# Substitutions in an antibody Fv directed at a bacterial LLM class flavin-dependent oxidoreductase

The target is a bacterial LLM class flavin-dependent oxidoreductase.

Target sequence: MARSIFVADDERTANAYARDPRGPYGHYYASLMRKLIGNGRADLFKTGSDMRDGDVTHPFVMDSLVLSGTPPRVAEQILELRERVGPFGTLVYAGHDWADIALSRRSMELMAREVLPAVNEAIGE

Starting Fv, with heavy (HC) and light (LC) chains each numbered sequentially: VH: QVQLVQSGAEVKKPGASVKVSCKAFGYDEDYYIIHWVRQAPGQGLEWVGWIELFFGLTNYAQKFQGRVTMTRDTSISTAYMELSRLRSDDTAVYYCAREVHPPRYLDIWGQGTMVTVSS VL: DIQMTQSPSSVSASVGDRVTIACRASESVSSFVNWYQQRPGKAPQLLIYAANKLASGVPSRFSGSGSGTDFTLTINSLQPEDFATYYCQQSLFQNLTFGGGTKLEIK

All structures and binding outcomes described here are computed rather than measured.

## Mutant 1: HC Arg104Lys and LC Gln94Glu

The HC Arg104Lys, LC Gln94Glu mutant is assessed first, and its predicted binding is on par with that of the starting design. In CDR-H3, lysine trades hydrogen bonds to the backbone of target Ala16 and Arg22 for a salt bridge with target Asp20. LC Glu94 gains a backbone hydrogen bond with target Arg22 but brings a negative charge near Asp20, so gains and losses may cancel. The starting design remains the current lead.

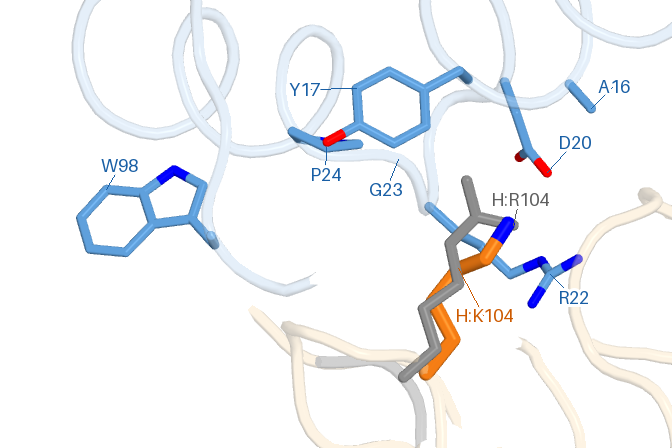
HC Arg104Lys near target Ala16, Asp20 and Arg22, with the old side chain gray, the new one orange and target residues blue. Throughout, dashed lines are the polar contacts of just the one model drawn; only those that persist from model to model count as bonds in the text.

## Mutant 2: LC Leu92Phe

LC Leu92Phe is evaluated next, and the resulting Fv is predicted to bind more tightly than the current lead. Leucine at this CDR-L3 position touches only target Ala16, whereas phenylalanine also reaches Thr13 and Leu103. Broader coverage of this helical surface probably outweighs losses elsewhere, including the hydrogen bond from LC Ser31 to target Asp100. The substitution is carried forward.

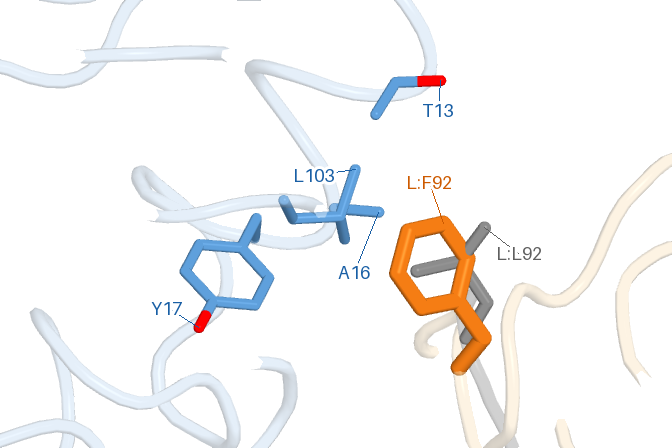
LC Leu92Phe with target Thr13, Ala16, Tyr17 and Leu103.

## Mutant 3: HC Ile33Phe and HC His101Phe

Applied to the current lead, HC Ile33Phe and HC His101Phe are predicted to favor binding strongly. In CDR-H1, Phe33 keeps the contact with target Arg22 and adds Pro21. In CDR-H3, Phe101 gives up a hydrogen bond to the target Arg22 backbone and lies against Gly23, Pro24 and His27. Flat rings plausibly suit this proline- and glycine-containing stretch, although their separate contributions are unknown. Both are retained.

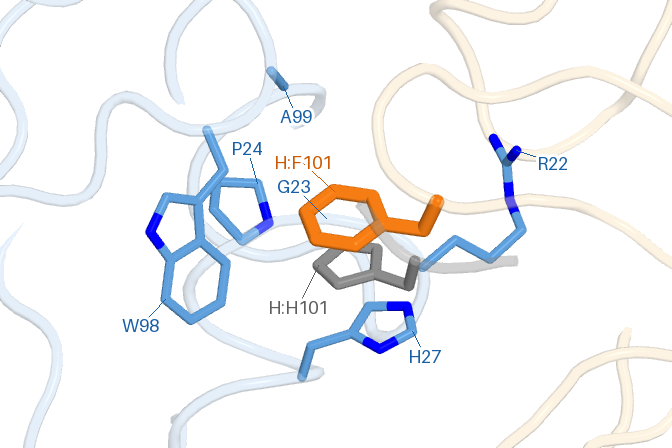
HC His101Phe with target Arg22, Gly23, Pro24, His27 and Trp98.

## Mutant 4: HC Tyr31Leu and HC Phe101Glu

For the HC Tyr31Leu, HC Phe101Glu mutant, computed binding is weaker than that of the current lead. HC Tyr31 hydrogen-bonds to the target Pro21 backbone and rests against Gly26, His27, Ala30 and His58, while leucine makes no lasting contact. HC Glu101 hydrogen-bonds to target His27 but leaves Gly23 and Pro24. Either lost ring could explain the decline, and neither substitution is kept.

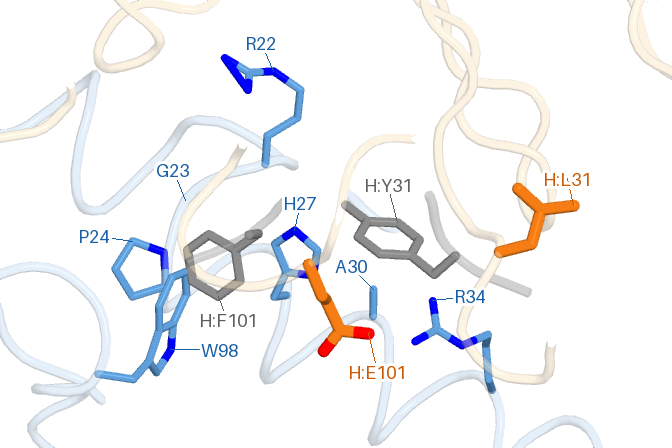
HC Phe101Glu and HC Tyr31Leu with target Gly23, Pro24, His27 and Ala30.

## Mutant 5: HC Phe33Lys and LC Ser31Asp

HC Phe33Lys with LC Ser31Asp yields an Fv predicted to bind far more loosely than the current lead. The mutant cannot be placed reliably on the target, so its contacts are unknown. The earlier structure suggests repulsion, since lysine would replace a ring beside target Arg22 and aspartate would sit near target Asp100. Both are discarded.

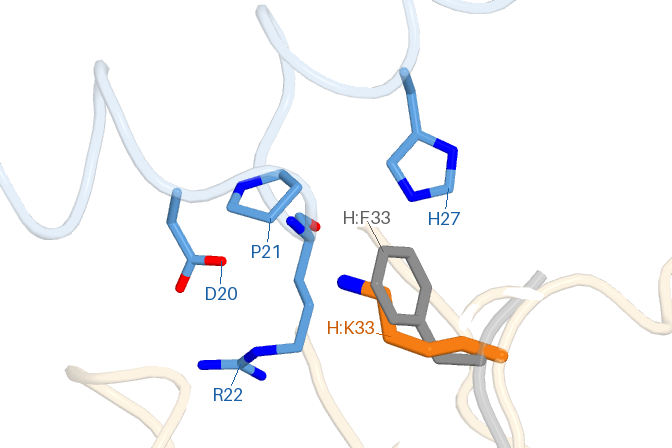
HC Phe33Lys, laid onto the earlier design's pose, with target Asp20, Pro21 and Arg22.

## Mutant 6: HC Asp30Glu and LC Phe93Thr

Introduced into the current lead, HC Asp30Glu and LC Phe93Thr are predicted to be binding-neutral. The longer acid preserves the salt bridge with target Arg34. Threonine loses the ring's packing against target Arg12 and Ala16 but keeps the backbone hydrogen bond with Arg22. New contacts from LC Ser28 and Phe92 to target Arg12 may compensate. The lead is unchanged.

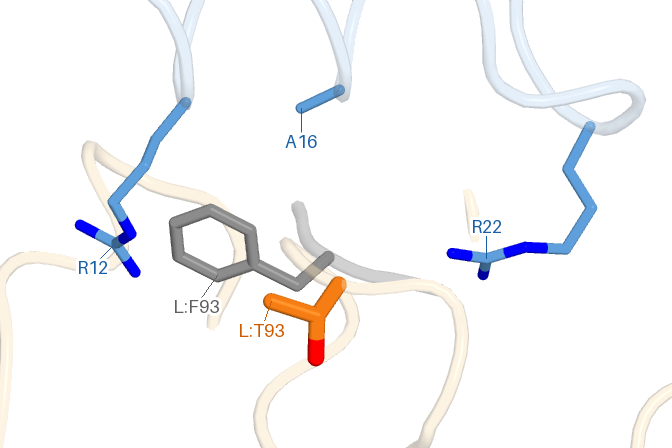
LC Phe93Thr with target Arg12, Ala16 and Arg22.

## Mutant 7: HC Phe33Leu and HC Arg104Tyr

The mutant assessed here carries HC Phe33Leu and HC Arg104Tyr, and its modelled binding is weaker than that of the current lead. Leucine still meets target Arg22 but not Pro21. Tyrosine lies along target Arg22, Gly23 and Pro24, forfeiting the salt bridge with Asp20 and the hydrogen bond to the Ala16 backbone. The added packing apparently cannot offset these losses, and the pair is dropped.

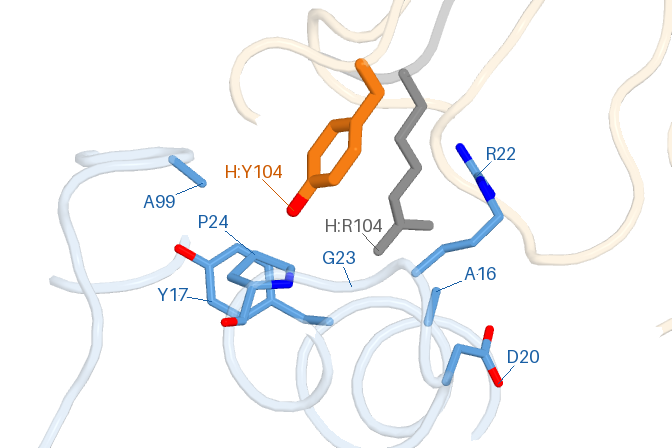
HC Arg104Tyr with target Asp20, Arg22, Gly23 and Pro24.

## Mutant 8: HC Pro102Ala

HC Pro102Ala gives an Fv expected to bind about as tightly as the current lead. Alanine preserves this CDR-H3 position's contact with target Trp98, suggesting that a small nonpolar side chain suffices, although HC Phe101 loses touch with target Gly23. The lead keeps proline.

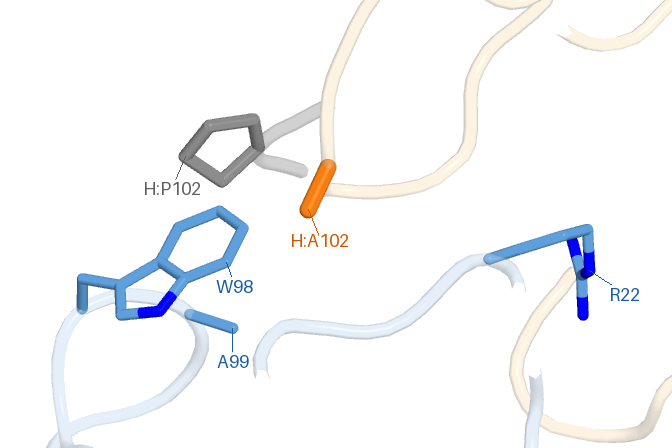
HC Pro102Ala with target Arg22, Trp98 and Ala99.

## Mutant 9: HC His35Asp and HC Phe55Met

Applied to the current lead, HC His35Asp and HC Phe55Met are predicted to disfavor binding severely. In the lead, HC His35 only grazes target Arg22, while Phe55 of CDR-H2 sits against target Ala30, Met33 and His58. No dependable binding geometry emerges for the mutant. Losing the ring or partly burying an acid could be responsible, but both explanations are conjecture. Neither substitution is adopted.

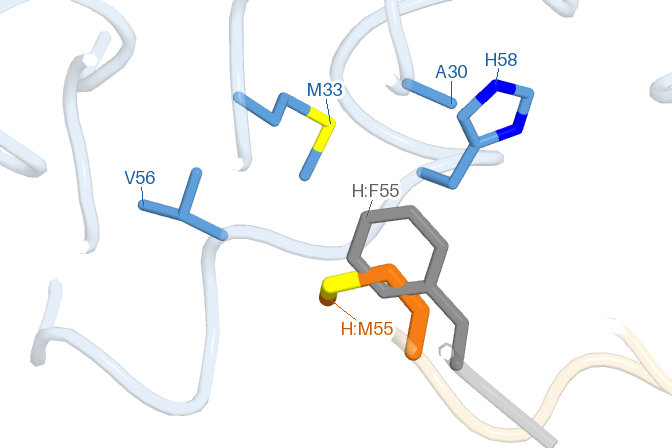
HC Phe55Met with target Ala30, Met33, Val56 and His58.

## Mutant 10: LC Ser31Arg

For the LC Ser31Arg mutant, predicted binding is comparable to that of the current lead. Serine at this CDR-L1 position makes marginal contact with target Asp100. Despite its complementary charge, arginine merely brushes target Ala99 and Asp100 without forming a salt bridge, which may explain the lack of benefit. Serine stays.

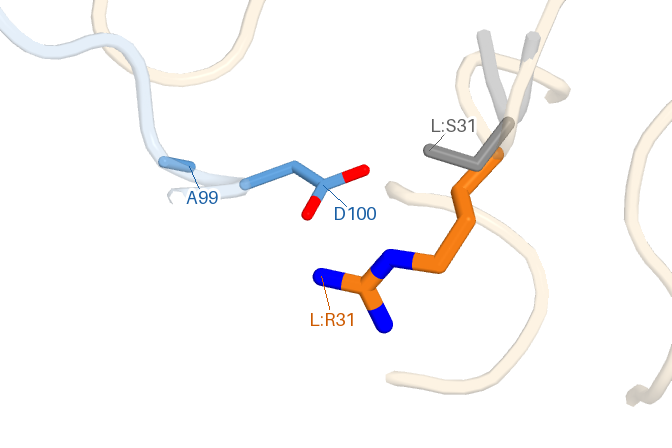
LC Ser31Arg with target Ala99 and Asp100.

## Mutant 11: HC Arg104Lys and LC Ser30Phe

HC Arg104Lys is now evaluated with LC Ser30Phe, and the resulting Fv is predicted to bind more tightly than the current lead. Lysine keeps the salt bridge with target Asp20 but loses the hydrogen bond to the Ala16 backbone. LC Phe30 exchanges a hydrogen bond to target Asp100 for packing against Thr13 and Leu103. Nearby, LC Ser31 takes up a bond to Asp100, and LC Phe32 and Phe92 reach target Tyr17. The neutral result with lysine in mutant 1 points toward the new ring, but neither mutant isolates a substitution. Both are carried forward.

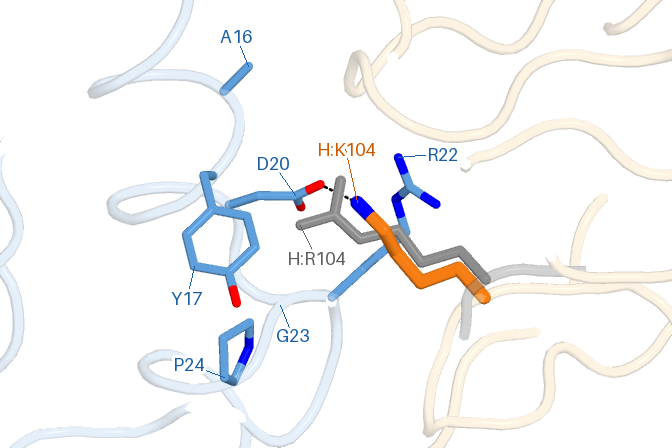
HC Arg104Lys with target Ala16, Tyr17, Asp20 and Arg22.

## Mutant 12: LC Glu27Arg and LC Leu96Val

In the current lead, LC Glu27Arg and LC Leu96Val together are computed to be binding-neutral. The charge reversal replaces a salt bridge to target Arg12 with one to Asp10, perhaps offsetting repulsion from Arg12, against which the side chain still rests. Leucine and valine alike only skim target Arg22. Neither substitution is retained.

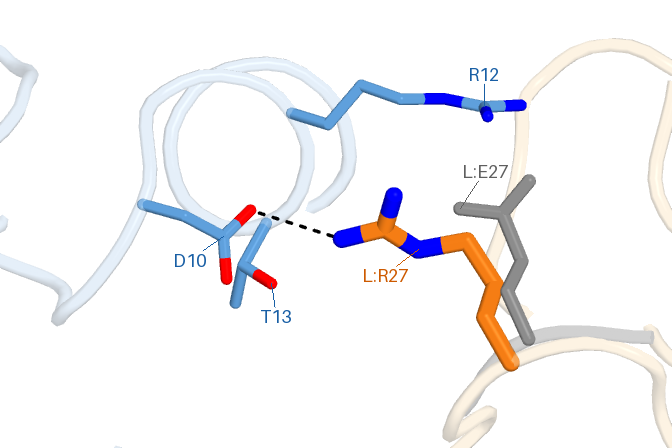
LC Glu27Arg with target Asp10, Arg12 and Thr13.

## Mutant 13: HC Phe33Ser and HC Lys104Thr

The HC Phe33Ser, HC Lys104Thr mutant is assessed here, and its predicted binding is weaker than that of the current lead. Serine loses the ring's hold on target Pro21 and Arg22, and threonine cannot form the salt bridge with Asp20. HC Asp30 also parts from target Arg34. The shorter side chains probably leave the target loop poorly enclosed, and the lead stands.

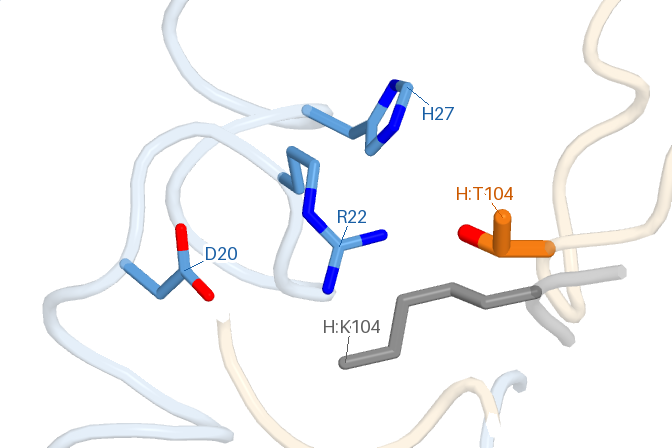
HC Lys104Thr with target Asp20, Arg22 and His27.

## Mutant 14: HC Glu99Ser and LC Glu27Asp

HC Glu99Ser with LC Glu27Asp produces an Fv expected to bind more loosely than the current lead. Serine removes both the salt bridge and the packing between this CDR-H3 position and target Arg22. LC Asp27 keeps the salt bridge with target Arg12 but not the packing. Because mutant 12 tolerates charge reversal at LC 27, the HC substitution is the likelier cause, though it is not tested alone. Both are set aside.

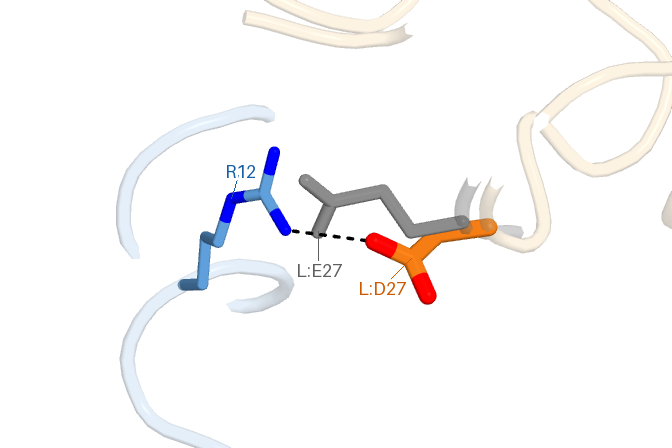
LC Glu27Asp with target Arg12.

## Mutant 15: HC Tyr32Leu and HC Tyr105Ser

Applied to the current lead, HC Tyr32Leu and HC Tyr105Ser have little predicted effect on binding. Neither position engages the target consistently before or after substitution, which probably explains the tolerance. HC Tyr31 gains contact with target His58 without evident benefit. The lead keeps both tyrosines.

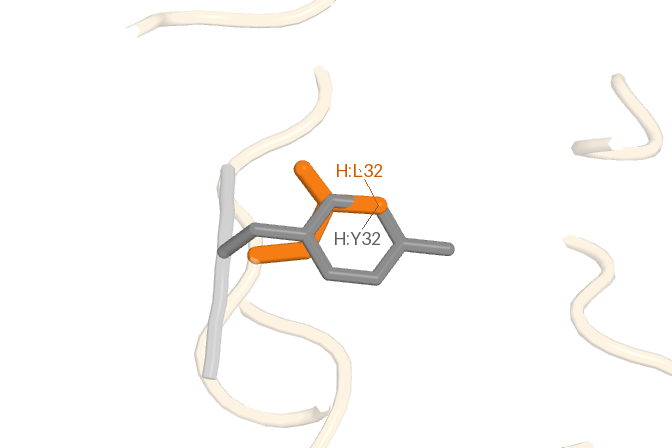
HC Tyr32Leu, with no target residue close enough to be drawn.

## Final design and predicted preferences of the target

The best design is mutant 11, which is predicted to bind far more strongly than the starting Fv. It carries HC Ile33Phe, His101Phe and Arg104Lys, together with LC Ser30Phe and Leu92Phe.

Final sequence: VH: QVQLVQSGAEVKKPGASVKVSCKAFGYDEDYYFIHWVRQAPGQGLEWVGWIELFFGLTNYAQKFQGRVTMTRDTSISTAYMELSRLRSDDTAVYYCAREVFPPKYLDIWGQGTMVTVSS VL: DIQMTQSPSSVSASVGDRVTIACRASESVFSFVNWYQQRPGKAPQLLIYAANKLASGVPSRFSGSGSGTDFTLTINSLQPEDFATYYCQQSFFQNLTFGGGTKLEIK

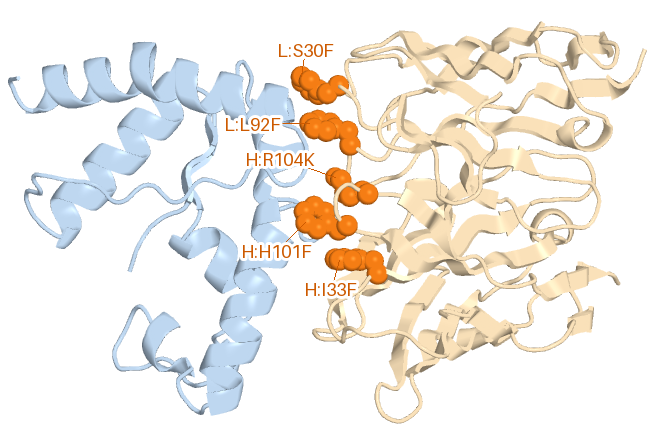
The final complex, with the target pale blue, the binder pale orange and side chains that differ from the start as orange spheres.

The predictions favor enclosing the target's Asp20 to Pro24 stretch with aromatic rings at HC 33, 50 and 101, an acid at HC 99 for target Arg22, and lysine or arginine at HC 104 for target Asp20. On the flanking helices, they favor phenylalanine at LC 92, and probably LC 30, against target Thr13 and Leu103, while HC Tyr31 and Phe55 cover the surface around target Ala30. Either acid at HC 30 can pair with target Arg34. Only the gain at LC 92 is isolated, so the other preferences are inferred from paired substitutions and modelled contacts.

HC 32, 102 and 105 and LC 93 and 96 tolerate the substitutions tried. The predictions argue against replacing the HC rings at 31, 33, 55 and 101 with smaller or charged side chains, removing the charged partners of target Asp20 and Arg22, and, more tentatively, introducing acids at HC 35 or LC 31.